Redesigning a helical minibinder against the Vsr endonuclease

Tryptophan is the most distinctive residue in the part of the target discussed here, where it recurs in short helices among phenylalanines, lysines and arginines. The target is the DNA mismatch endonuclease Vsr from Hyphomicrobiales, possibly just one domain of it, and the binder is a 67-residue miniprotein.

Target sequence: MALVKGKNTKPELFVQGIVSELRFRFDTHGANVPGRPDLVFARRRKVIFVHGCFWHRHGRPGCWRSRLPKTRLDFWQPKLAANVTRDRKVGRQLRKDGWKALVIWECEAIPKNRTVLARKIQKFLRA

Starting binder: MSLDELQDEVHKALDSIFEEIQNEIDEAYEKTKDKKLYDKALEALFEVMANAKEAVDKIFDILRKLQ

Predicted structure:
Amino acid sequence: MALVKGKNTKPELFVQGIVSELRFRFDTHGANVPGRPDLVFARRRKVIFVHGCFWHRHGRPGCWRSRLPKTRLDFWQPKLAANVTRDRKVGRQLRKDGWKALVIWECEAIPKNRTVLARKIQKFLRA
Amino acid sequence: MSLDELQDEVHKALDSIFEEIQNEIDEAYEKTKDKKLYDKALEALFEVMANAKEAVDKIFDILRKLQ
Repeated sequence: MALVKGKNTKPELFVQGIVSELRFRFDTHGANVPGRPDLVFARRRKVIFVHGCFWHRHGRPGCWRSRLPKTRLDFWQPKLAANVTRDRKVGRQLRKDGWKALVIWECEAIPKNRTVLARKIQKFLRA
Repeated sequence: MSLDELQDEVHKALDSIFEEIQNEIDEAYEKTKDKKLYDKALEALFEVMANAKEAVDKIFDILRKLQ
């Protein structure tokens, strides 16, 4: 299974709103950039990924969204492991091509975290 | 469109539908905080998704044999 998700998901739109409020310009879904990042800041050579915690195996302790299913592990474990391997390959290729990347997890992209997340994004983009 | 390309498109459509259902389940949890019911709904979704994807693969395997 390829890493395919719907465009402009709810967490993605939340992050886009923060970036727009901070007045940074971006392109969405960069087809010509390794990993097809959700937000591309071409002049700054920076990208932001908004990752689903289940699909990308968010490893943060306490992230309940990233738990393994209780059934059909014969199906799920190889697919989720392949996604993690692909994410690592994409990260290496981005660094080789001179890109800096920030990953924002869907469990972080919530209104409660807006101020902290905005600060993190601004620091990343200005660095 | 090749059979491989069509099969990929069907998988993408299934992923999109299940992601939308997962979002609705997540939102219901934020309202109710009923973890037991949330876990049941998610496990049902995961099981249906795995079975649907396998069924699609079987259909396309048969289609390739008929060509």

All structures, and all judgments of whether binding rose, fell or held, came from computation rather than measurement. A script chose the substitutions, and each step was made on the running best and compared with it. The starting binder could not be placed on the target with confidence.

1. With E27D+Y38R+D39N+A50V, predicted binding suffered. On the binder's first helix, an acid was shortened. On the second, an aromatic ring became an arginine, an acid lost its charge, and an alanine became a branched valine. Neither version had a reliable binding mode, so there were no contacts to explain the loss. The starting design remained the running best.

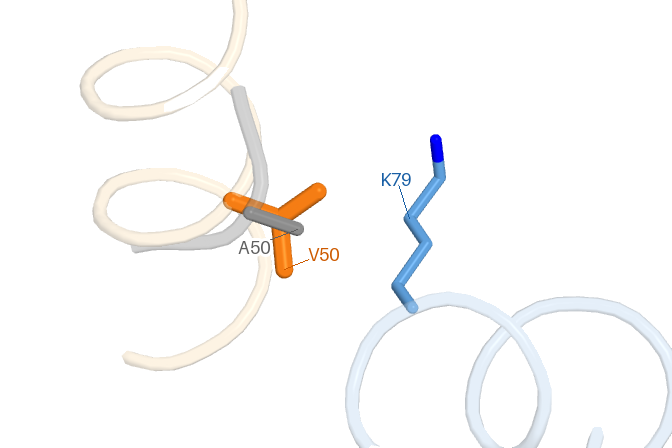
A50V near target K79, with the old binder laid onto the new pose; in the close-ups the old side chain is gray, the new one orange and the target's residues blue. Dashes in these pictures mark polar contacts in a single prediction; the description keeps to bonds found in a majority of the models.

2. Compared with the running best, the binder carrying D15P+F46A+M49I+A50I showed a loss of predicted affinity. Its placement was again uncertain. Proline tends to disrupt a helix and may have disturbed the binder's first one, while the second lost a large aromatic side chain and gained two beta-branched ones. Any of these could have been responsible, and none was kept.

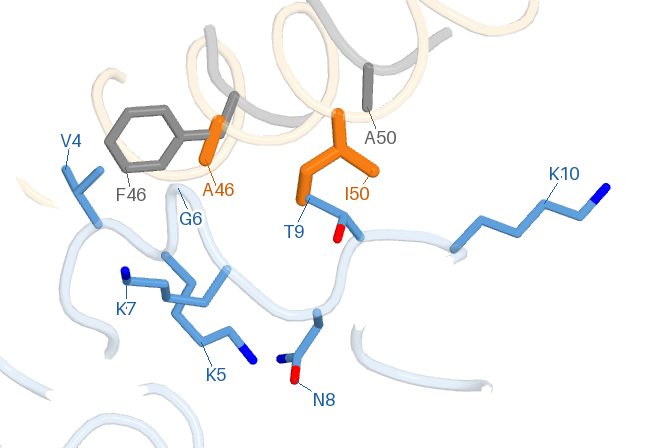
A50I and F46A with target V4, K5, G6, K7, N8, T9 and K10, the old binder laid onto the new pose.

3. The binder bearing D39Q+L42I+N51K was predicted to stick to the target less well than the running best. All three substitutions lay on the second helix. Removing an acid and adding a lysine made the binder less negative, which might suit a basic target poorly, but there was no trustworthy complex to check that against. The set was dropped.

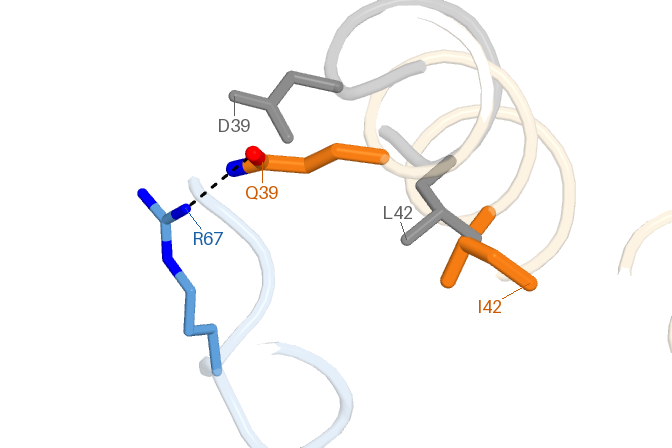
D39Q and L42I shown with target R67.

4. As for K53Q, predicted binding was essentially unaffected. It exchanged a positive side chain on the second helix for a neutral amide, and the binder still found no definite position. Removing this charge was evidently not enough to help, so the lysine stayed.

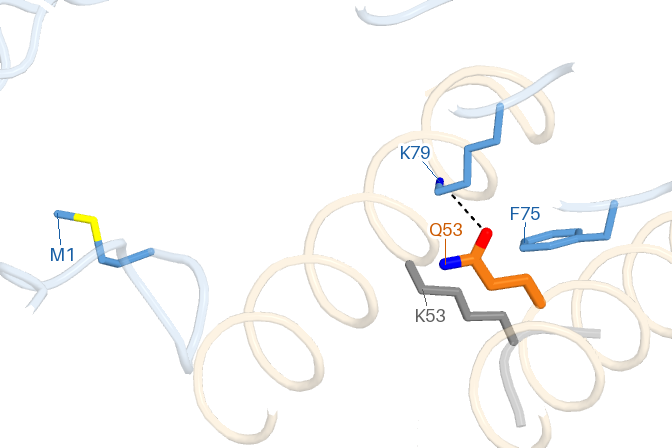
K53Q shown with target M1, F75 and K79.

5. Relative to the running best, the binder carrying D15E+E27Q+E43Y showed about the same computed affinity. One acid on the first helix was lengthened, another was neutralized, and an acid on the second helix became aromatic. With the docking still unresolved, I could not tell whether each was harmless or their effects cancelled. Nothing was carried forward.

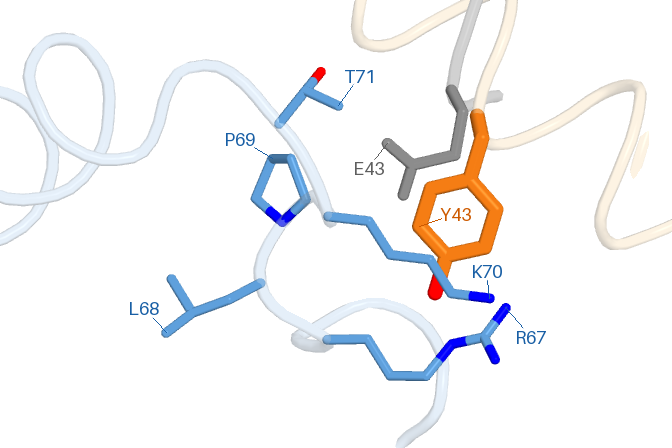
E43Y shown with target R67, L68, P69, K70 and T71.

6. The binder bearing E54Q was expected to hold the target more weakly than the running best. Glutamine has nearly the shape of glutamate but no charge, so this lone substitution suggested that the negative charge at this spot on the second helix was useful. The models were too uncertain to identify a partner for it. Binder E54 was retained.

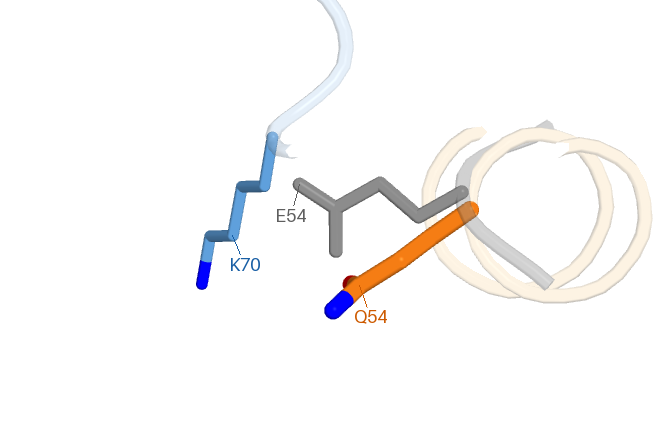
E54Q near target K70, with the old binder laid onto the new pose.

7. With K12I+F46I+E54L, modelled binding suffered. A lysine on the first helix, and a phenylalanine and a glutamate on the second, all became aliphatic, and no dependable pose emerged. The loss of binder E54 fitted step 6, though the other two substitutions could also have contributed. The set was discarded.

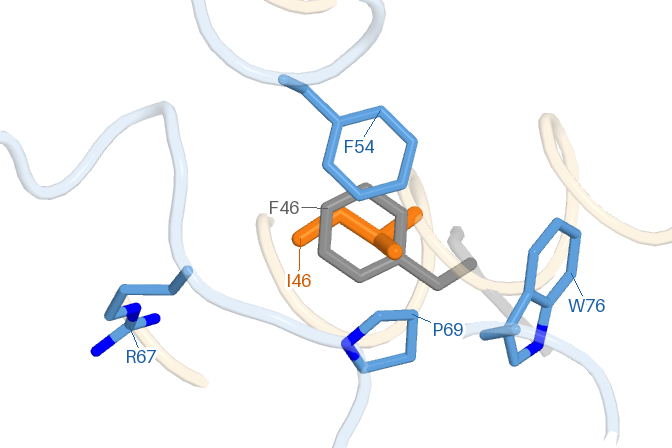
F46I shown with target F54, R67, P69 and W76.

8. Against the running best, the binder carrying K12D+D15Y+F46M showed no real change in predicted affinity. The first helix took a charge reversal and a new aromatic ring, while the second traded a ring for a flexible methionine. The complex remained ill-defined, so no contacts could be compared, and the starting design stood.

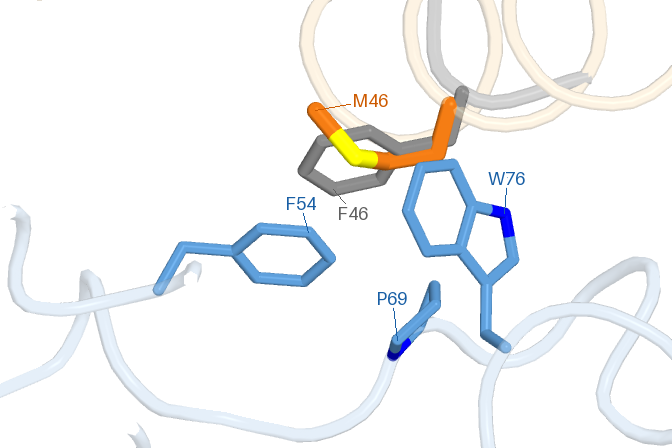
F46M shown with target F54, P69 and W76.

9. The binder bearing D26E was predicted to stick about as well as the running best. This first-helix substitution kept the charge and extended its reach by a methylene. It did not settle the binder onto the target and was not adopted.

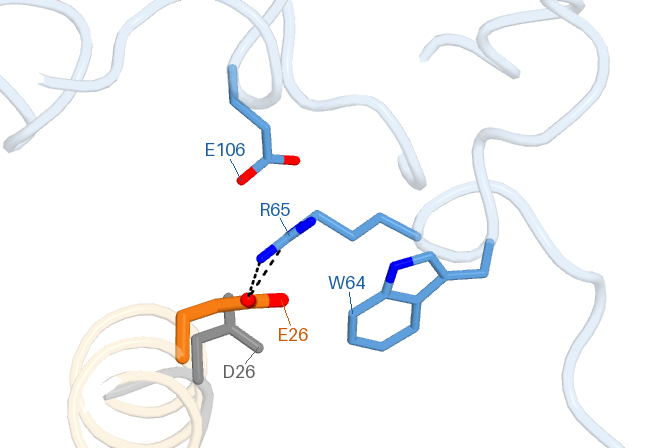
D26E shown with target W64, R65 and E106.

10. In the case of F18M, predicted binding improved. The binder now took up a credible pose, with M18 on its first helix nestled against target F54, W55 and W76. Methionine is hydrophobic but flexible, so it could probably adapt to these aromatic rings where a rigid phenylalanine could not. That was an inference, since the old residue had no reliable contacts for comparison. This design became the running best.

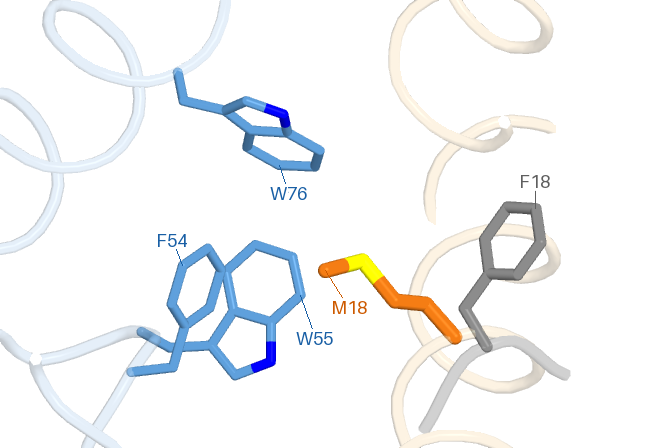
F18M shown with target F54, W55 and W76.

11. Compared with the new running best, the binder carrying E54Q showed a large loss of predicted affinity. This time there was a structure to consult. Binder E54 had formed a salt bridge with target R72 and rested against F75, despite lying near the like-charged D74. With glutamine, the binder no longer had a well-defined pose at all. The attraction to R72 apparently outweighed any repulsion from D74 and helped anchor the second helix, which also fitted steps 6 and 7. The glutamate stayed.

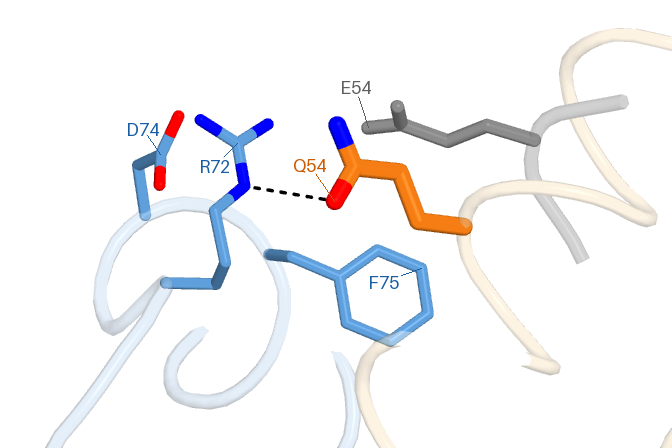
E54Q shown with target R72, D74 and F75.

12. The binder bearing E9A+K31E+E43D+K53W was modelled as sticking better than the running best. Binder positions 9 and 31, on the first helix, made no lasting target contact before or after. On the second helix, E43 had lain against target P69 and K70 and hydrogen bonded to the backbone of K70 and T71. The shorter D43 kept only the K70 contact from that set but formed a salt bridge with R67. Binder K53 had touched target F75, whereas W53 lay against both F75 and K79, plausibly offering a broader surface while removing a positive charge near a lysine.

Elsewhere, binder E30 gained contact with target W64 and a salt bridge to R65, binder F46 reached target W76, and binder K35 no longer sat close to the like-charged R67. Binder D15 and E54 lost their contacts with target W55 and F75, respectively. No single substitution could be given the credit, and all four were carried forward.

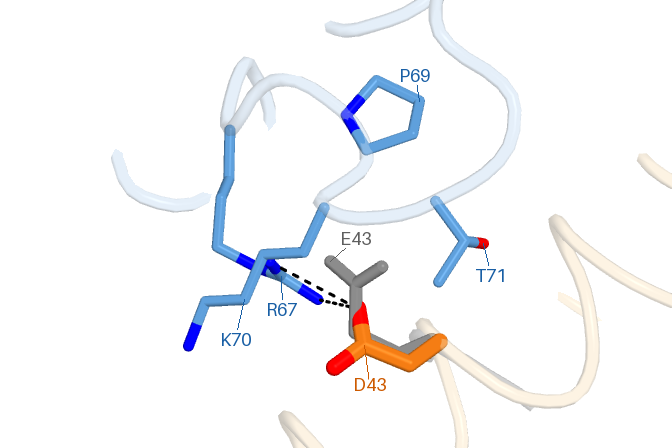
E43D shown with target R67, P69, K70 and T71.

13. With Q22K, predicted binding improved greatly. Binder Q22, on the first helix, had only grazed target F54, W55 and R65. K22 lay against F54 and hydrogen bonded to the backbone of R65. Adding a lysine near an arginine might look unpromising, but its long aliphatic stem could cover the ring while its amino group presumably reached a backbone carbonyl. Binder D15 regained target W55 and binder L42 met target R67, while binder S16 lost target V4 and binder D26 lost its salt bridge to R65. K22 joined the running best.

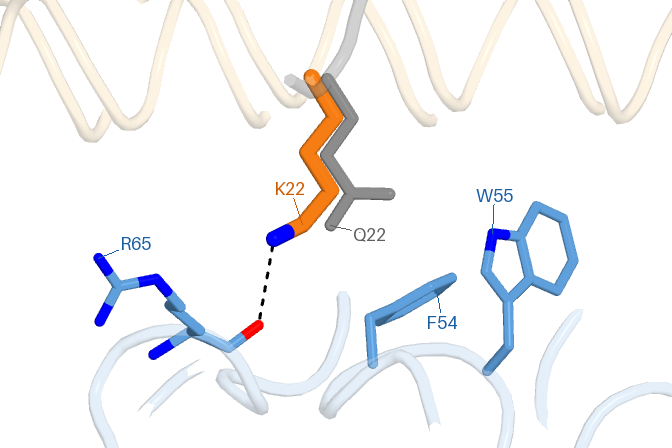
Q22K shown with target F54, W55 and R65.

14. Relative to the running best, the binder carrying D26E+F46M+E47K showed a drop in computed affinity. Binder D26 had lain against target W64. E26 exchanged that for a salt bridge with R65 and remained close to the like-charged E106. Binder M46 preserved the phenylalanine's contacts with target F54, P69 and W76, including a backbone hydrogen bond to W76. Binder E47 had hydrogen bonded to target T71, but K47 only brushed T71 and R72.

The pose also shifted. Binder M18 and K22 both lost target F54, and K22 gave up its R65 backbone bond for a salt bridge with E106. Binder K35 reached target W64, and binder D43 bonded to the backbone of target K70. The new polar pairs seemingly did not make up for the loosened hold around F54, though no one substitution could be blamed. The set was rejected.

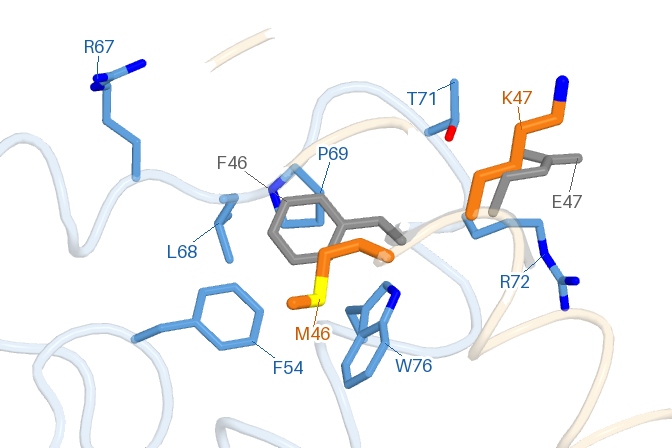
F46M and E47K shown with target F54, R67, L68, P69, T71, R72 and W76.

15. The binder bearing Y38H+D43K+F46M was expected to grip the target better than the running best. All three lay on the second helix. Binder H38 sat against target W64, as the tyrosine had. K43 gave up the aspartate's salt bridge with target R67 and lay along P69 and T71. M46 left target F54, kept P69, W76 and the backbone hydrogen bond, and added L68 and T71. Binder L42 moved from target R67 to P69, and binder K35 came against R67 despite their like charges.

A closer fit along the target loop from L68 to T71 may have outweighed the poorer charge pairing. F46M had now appeared in neutral, losing and winning sets, so its own contribution was unclear. All three substitutions were kept.

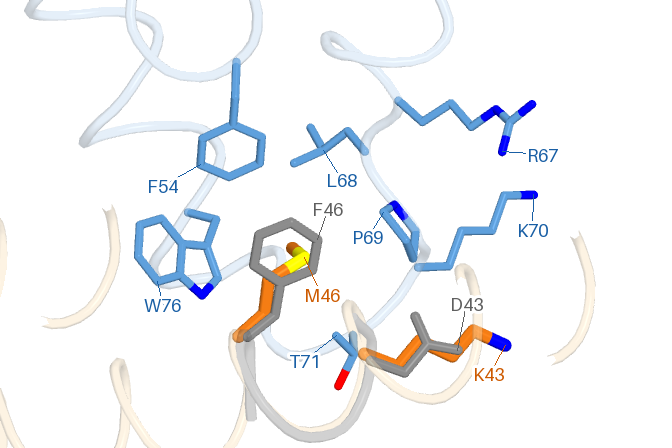
F46M and D43K shown with target F54, R67, L68, P69, K70, T71 and W76.

16. As for K22Q, predicted binding suffered. Binder Q22 still lay against target F54, but it hydrogen bonded to W55 instead of the R65 backbone. Binder E47 also gained contact and a hydrogen bond with target T71, which did not compensate. Together with step 13, this suggested that lysine's reach and charged tip, directed at the R65 backbone, mattered beyond simply covering F54. K22 was retained.

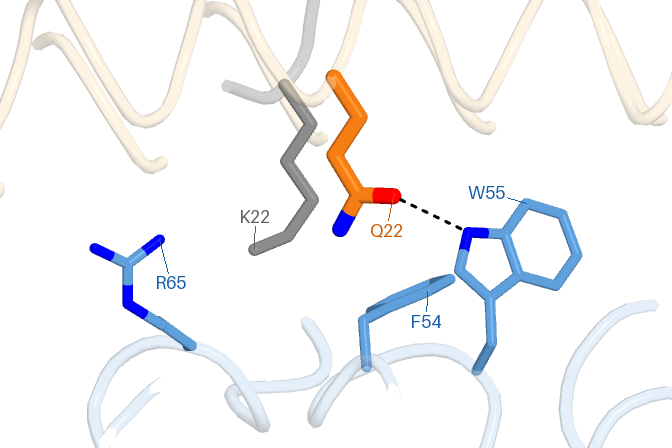
K22Q shown with target F54, W55 and R65.

The best design overall was the one from step 15, carrying E9A+F18M+Q22K+K31E+Y38H+E43K+F46M+K53W relative to the start. It had a confidently modelled interface and was predicted to bind far better than the starting binder.

Final binder: MSLDELQDAVHKALDSIMEEIKNEIDEAYEETKDKKLHDKALKALMEVMANAWEAVDKIFDILRKLQ

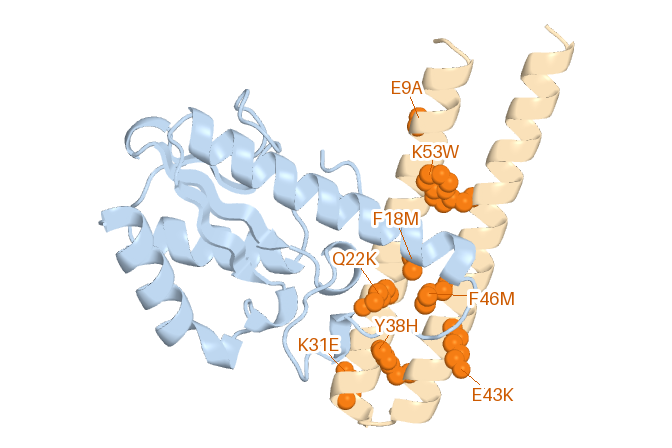
The whole final complex, with the target pale blue, the binder pale orange and the side chains that differ from the start as orange spheres.

For this target, the predictions favored three features most clearly, each tested by a single substitution. Binder position 18 did better with a flexible methionine than a phenylalanine against target F54, W55 and W76. Position 22 preferred a lysine that lay across target F54 and reached the R65 backbone. Position 54 needed its negative charge, paired with target R72.

Support for the rest came only from combined substitutions or the final model. Binder L42, K43 and M46 laid long or hydrophobic side chains along the target loop around P69. Binder M46, M49 and a small A50 met target W76, while the broad ring of binder W53 covered target F75 and K79. Binder D26, Y29, E30 and H38 surrounded target W64. The acids D15, E27, E30 and D39 on the binder paired with target K79, K10, R65 and R67, respectively.

The predictions argued against neutralizing binder E54, returning position 22 to glutamine, or accepting new salt bridges at the cost of the fit around target F54. Charge matching alone was a poor guide, since the best design tolerated several like-charge neighbors and had given up a salt bridge at position 43. It combined selected charge pairs with close packing on the target's aromatic rings and the adjoining loop.